# Mutating an antibody Fv against a RelE/ParE family toxin

The target was a type II toxin-antitoxin system RelE/ParE family toxin from an unclassified Rhizobium, possibly a single domain of it: MKDGWTFSYSETALRGLASIYRYIAEQNPDAASRFIVDIDHKISALAHNKVRGAPRDWLHQGLRVFPYKERCIYFIAQHHQIRVIRVLHGRQNVTPDMFAPNAED

The starting binder was an antibody Fv: VH: EVQLVESGGGLVQPGGSLKLSCAASGFTFSDVAIHWVRQASGKGLEWVGRITTKAFKYATAYAASMRGRLTISRDDSKNTAFLQMNSLKSDDTAMYYCVIGQEETPFQWGQGTLVTVSS VL: DIVMTQSPLSLSVTPGEPASISCRSSQSGLYKFLPMLLEWYLQKPGQSPQPLIYLASIRASGVPDRFSGSGSGTDFTLKIIRVEAEDAGTYYCMQFIHIPLTFGQGTRLEIK

The site was mostly helical, centered on the target's stretch from Leu14 to Gln27. The heavy chain (HC) met Ser19, Tyr23, Glu26 and Gln27, while the light chain (LC) covered Leu14, Ala18 and Tyr21 and reached across to Tyr9, Ile36 and Asp40. Both chains touched Arg15 and Arg22.

Binder residues carry an HC or LC label and are numbered sequentially along each chain; unlabeled residues are the target's. Each round tested one mutation on the template, meaning the best design so far. Every structure and outcome here came from computation, and none was measured at the bench.

1. The first round put asparagine in place of HC Gly101, a CDR-H3 residue that only grazed Arg22 and Glu26. With this mutation, the modeled complex seemed more loosely bound, and the template stayed as it was. The variant had no reliable pose, so its contacts could not be read. The loop may have needed glycine's small size or flexibility.

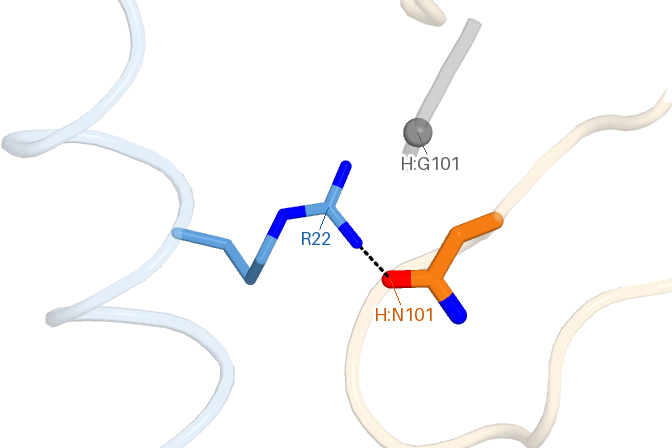
Asparagine in place of HC Gly101 near Arg22, with the old side chain in gray, the new one in orange and the target's residues in blue. Only one of the repeated predictions is pictured each time, with dashes for its possible hydrogen bonds; some don't hold up in repeat predictions, and the text doesn't count them.

2. Next came tyrosine in place of HC Glu103, which lightly brushed Ser19 and Arg22 from CDR-H3. For this variant, predicted affinity stayed about level with the template's, and the mutation was not kept. The tyrosine rested against Ser19, and HC His35 gained a hydrogen bond to Glu26, but these additions apparently brought little net benefit.

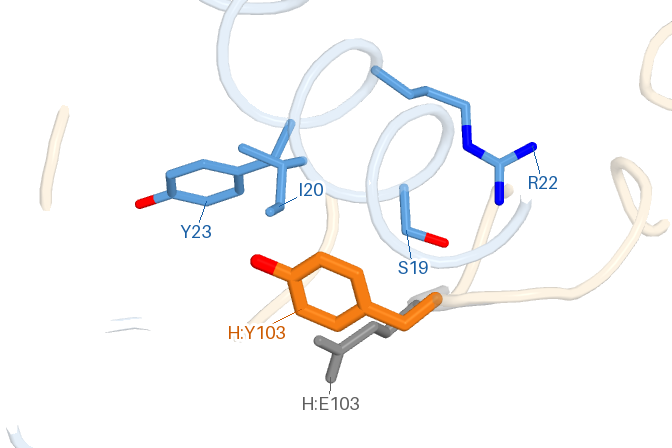
Tyrosine in place of HC Glu103, with Ser19, Ile20, Arg22 and Tyr23.

3. Glutamate went in place of LC Ala60, a CDR-L2 residue with no consistent target contact. Once the binder took this on, its engagement was predicted to be enhanced, and the variant became the template. The glutamate made no lasting contact either. Elsewhere, HC Asp31 gained a backbone hydrogen bond to Tyr23, HC His35 bonded to Glu26 and HC Ala33 met Gln27, while LC Ile97 lost its backbone bond to Tyr21. Local contacts did not explain the gain, though a negative charge may have suited this arginine-bearing helix.

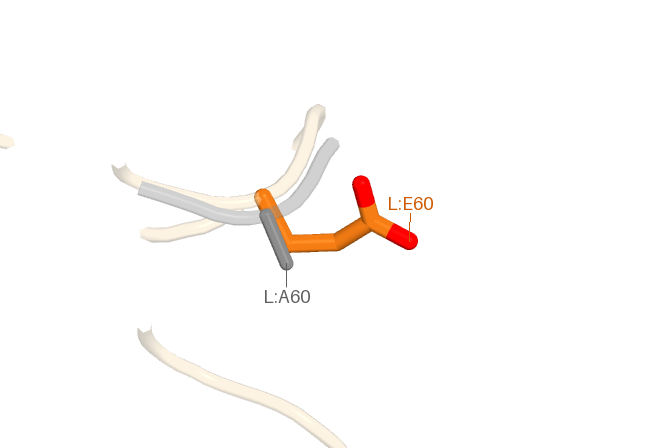
Glutamate in place of LC Ala60, with the old binder laid onto the new pose and no target residue close enough to draw.

4. In CDR-L1, asparagine was tried in place of LC Leu30, which skimmed Tyr21 and Ser33. The predicted call was reduced binding, so leucine stayed. Asparagine held no steady contact. HC Asp31, HC Ala33 and HC Thr53 lost contacts with Tyr23 or Gln27, although HC Phe56 gained Tyr23 and HC Glu104 gained Arg15. A hydrophobic side chain here may have helped shape the loop.

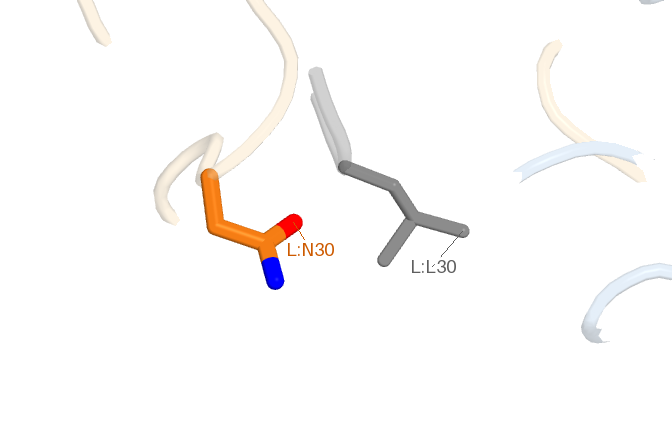
Asparagine in place of LC Leu30, with the old binder laid onto the new pose and no target residue near enough to show.

5. This round put tyrosine in place of LC Phe33, whose ring lay against Tyr9, Leu14, Ile36 and Asp40 from CDR-L1. Modeling suggested that the binder lost affinity, and the mutation was dropped. Tyrosine kept Asp40 and picked up Val37 but left the other three. Its added hydroxyl may have been hard to accommodate in that largely hydrophobic patch.

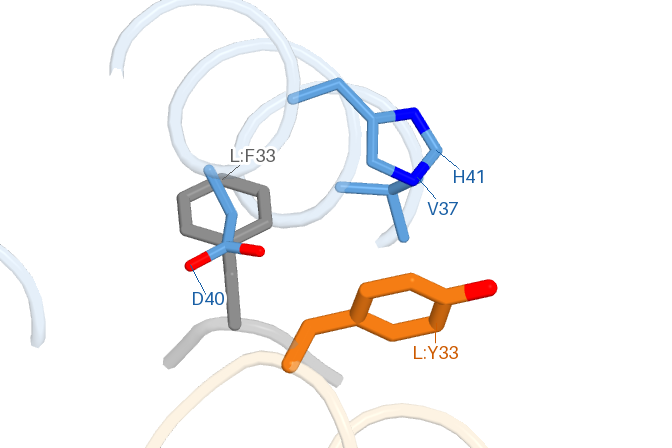
Tyrosine in place of LC Phe33, with Val37, Asp40 and His41, and the old binder laid onto the new pose.

6. Tryptophan in place of HC Gly101 returned to the glycine at the fringe of Arg22 and Glu26. The mutation yielded a looser predicted binder and was set aside. The indole leaned on Ser19 and Arg22, but the pose shifted. HC Arg50 gained a salt bridge to Glu26, while HC Ala33 lost Glu26 and Gln27, among other changes. Both substitutes for this glycine had fared worse, suggesting little room for a side chain.

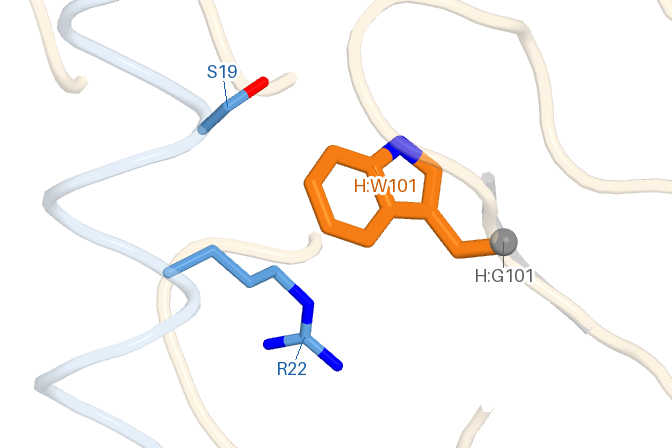
Tryptophan in place of HC Gly101, with Ser19 and Arg22, and the old binder laid onto the new pose.

7. Isoleucine went in place of HC Thr105, a CDR-H3 residue with a backbone hydrogen bond to Arg22. With isoleucine, the modeled complex seemed less tightly bound, so threonine remained. The backbone bond survived, and the only contact lost was between HC Phe56 and Ile24. The contacts did not clearly account for the decline.

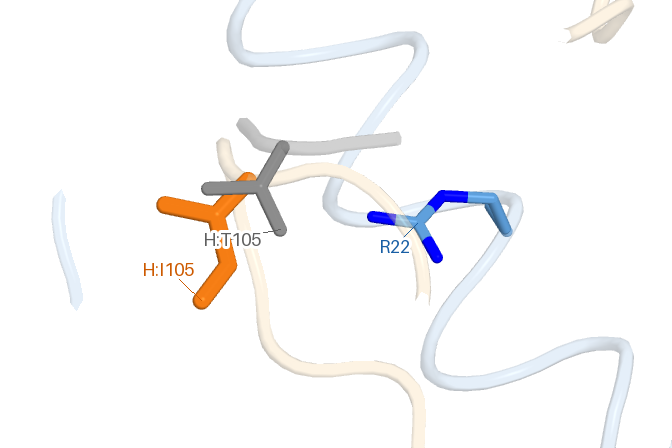
Isoleucine in place of HC Thr105, with Arg22.

8. Isoleucine was then tried in place of LC Leu30, the leucine in glancing contact with Tyr21 and Ser33. For this variant, computed affinity held about level, and the template was unchanged. Isoleucine brushed the same two residues, consistent with a position that preferred a hydrophobic side chain to asparagine. HC Phe56 again lost Ile24, so that loss alone was unlikely to explain round 7.

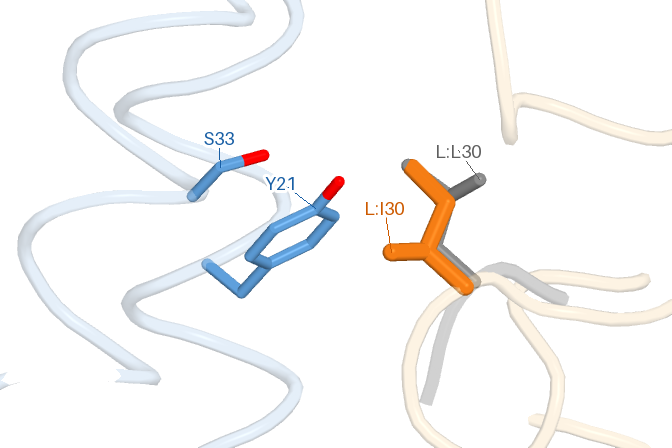
Isoleucine in place of LC Leu30, with Tyr21 and Ser33.

9. Asparagine in place of LC Phe33 removed the ring that sat against Tyr9, Leu14, Ile36 and Asp40. With this change, the binder's engagement was expected to be enhanced, and the variant became the template, carrying LC Glu60 along. Asparagine only grazed Phe7, Tyr9 and Asp40, but the pose shifted. HC Arg50 formed a salt bridge with Glu26 and HC Phe56 gained Tyr23 and Glu26, while HC Asp31 and HC Ala33 lost contacts. A smaller residue may have let the Fv settle in a way that neither aromatic ring allowed.

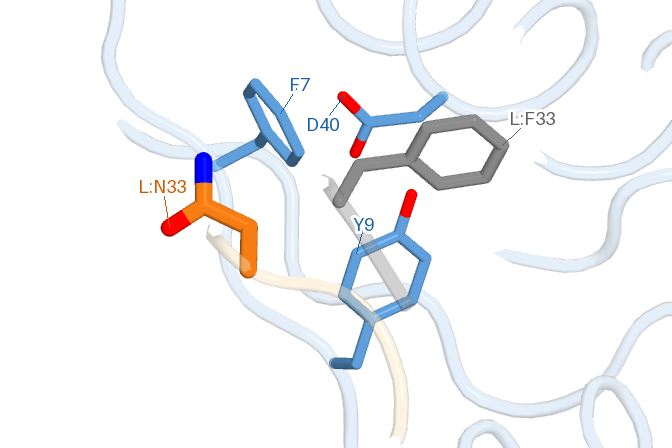
Asparagine in place of LC Phe33, with Phe7, Tyr9 and Asp40, and the old binder laid onto the new pose.

10. In CDR-L3, leucine went in place of LC Ile97, which by now had regained its backbone hydrogen bond to Tyr21. The prediction was reduced binding, and isoleucine was retained. Leucine touched Tyr21 without that bond, and neighboring LC His98 lost Pro29. Moving the side chain's branch point may have nudged the loop's backbone.

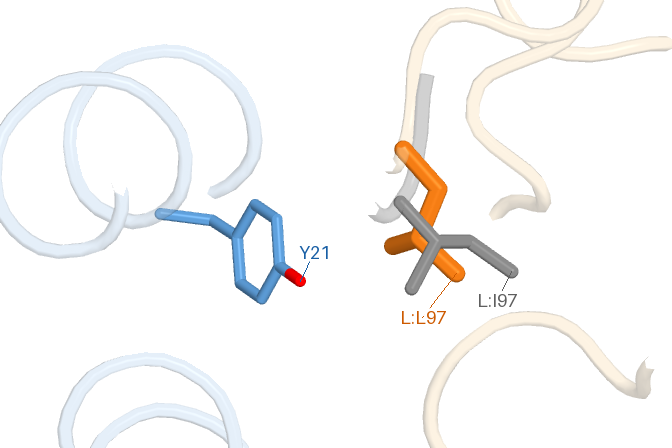
Leucine in place of LC Ile97, with Tyr21.

11. Next was leucine in place of LC Pro35, which sat against Leu14, Leu17 and Ala18 from CDR-L1. Modeling suggested that the binder gained affinity, and this variant became the template. Leucine kept those contacts and also reached Ile36, although LC Leu37 lost Ala18. The longer side chain probably filled the hydrophobic patch between the target's helices more fully.

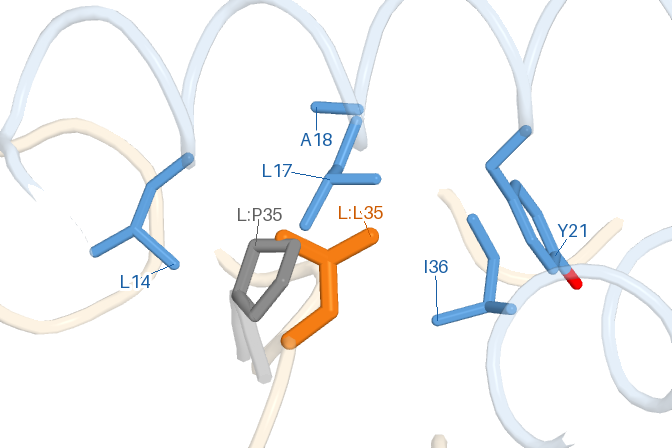
Leucine in place of LC Pro35, with Leu14, Leu17, Ala18, Tyr21 and Ile36.

12. Aspartate was tried in place of HC Phe107, the CDR-H3 ring lying against Arg22. The mutation yielded a far looser predicted binder and was discarded. No dependable pose emerged. An acid beside arginine might have offered a salt bridge, but it apparently could not replace an aromatic face, which can hold arginine through stacking and cation–π attraction.

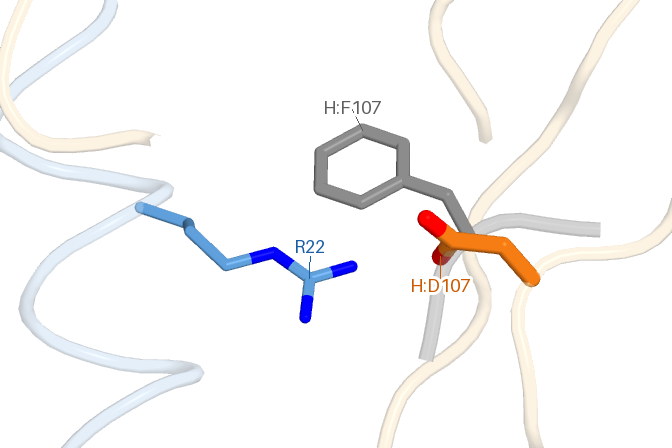
Aspartate in place of HC Phe107, with Arg22, and the variant laid onto the earlier design's pose.

13. In CDR-L2, valine went in place of LC Leu55, which rested on Leu14 and Ala18. With valine, the computed complex seemed more loosely bound, so the template stood. Valine lost Leu14 and scarcely reached Ala18, probably because it was too short. New contacts from LC Tyr31 to Asp40, LC Tyr54 to Ala18 and LC Ile58 to Leu14 did not compensate.

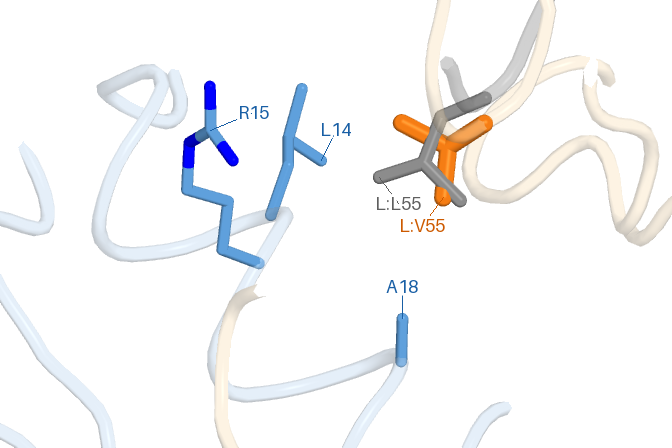
Valine in place of LC Leu55, with Leu14, Arg15 and Ala18.

14. Methionine in place of LC Ile58 changed a CDR-L2 residue that touched Glu11. For this variant, predicted affinity stayed roughly level, and the mutation was not carried forward. Methionine kept Glu11 and added Leu14 and Arg15, while LC Leu55 also met Arg15. The cost of ordering a flexible side chain may have offset the extra packing.

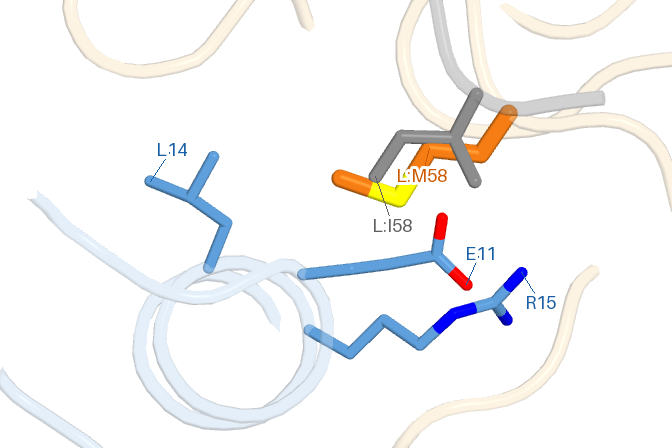
Methionine in place of LC Ile58, with Glu11, Leu14 and Arg15.

15. Isoleucine went in place of HC Phe107, again replacing the ring against Arg22. With this mutation, engagement was predicted to be severely impaired, and phenylalanine stayed. Isoleucine hardly reached Arg22, and LC Leu34 lost Ile36, though LC Tyr31 gained contacts with Asp40 and His41. Since neither an acidic nor an aliphatic substitute served, the ring itself probably mattered.

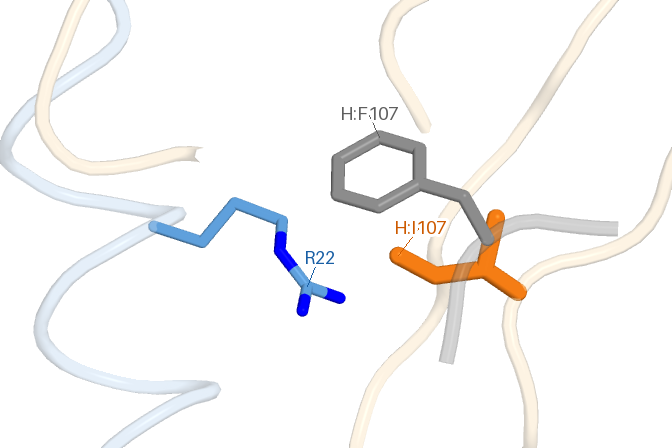
Isoleucine in place of HC Phe107, with Arg22.

The best design was the template from round 11, with glutamate in place of LC Ala60, asparagine in place of LC Phe33 and leucine in place of LC Pro35: VH: EVQLVESGGGLVQPGGSLKLSCAASGFTFSDVAIHWVRQASGKGLEWVGRITTKAFKYATAYAASMRGRLTISRDDSKNTAFLQMNSLKSDDTAMYYCVIGQEETPFQWGQGTLVTVSS VL: DIVMTQSPLSLSVTPGEPASISCRSSQSGLYKNLLMLLEWYLQKPGQSPQPLIYLASIRESGVPDRFSGSGSGTDFTLKIIRVEAEDAGTYYCMQFIHIPLTFGQGTRLEIK

It was predicted to bind far better than the starting Fv, with moderate confidence in the modeled interface. In this complex LC Glu60 formed a salt bridge with Arg15, a contact absent when that mutation first went in.

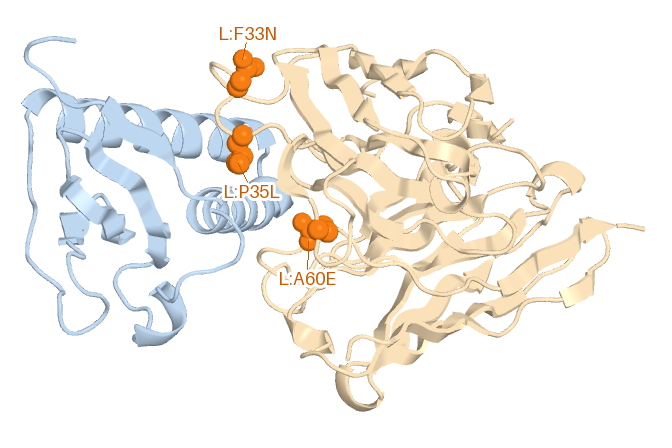
The whole final complex, with the target in pale blue, the binder in pale orange and the side chains that differ from the start as orange spheres.

Taken together, the predictions favored a binder built around Arg22. That arginine lay against HC Phe107 and LC Phe96 and made hydrogen bonds with LC Tyr54 and the backbones of HC Gln102 and HC Thr105. Complementary charges flanked it, with HC Arg50 at Glu26, HC Glu104 at Arg86 and LC Glu60 at Arg15, while aromatic HC Phe56 covered Tyr23, Glu26 and Gln27. For the hydrophobic patch of Leu14, Leu17, Ala18 and Ile36, the predictions favored leucine's reach at LC positions 35 and 55, with a small, polar asparagine preferred over either ring tried at LC position 33.

They also favored keeping HC Gly101, HC Thr105, LC Ile97 and a hydrophobic residue at LC position 30. The changes to avoid were removing the HC Phe107 ring above all, followed by ones such as enlarging HC Gly101 or shortening LC Leu55. Extra contacts alone, as at HC position 103 and LC position 58, did not ensure tighter predicted binding.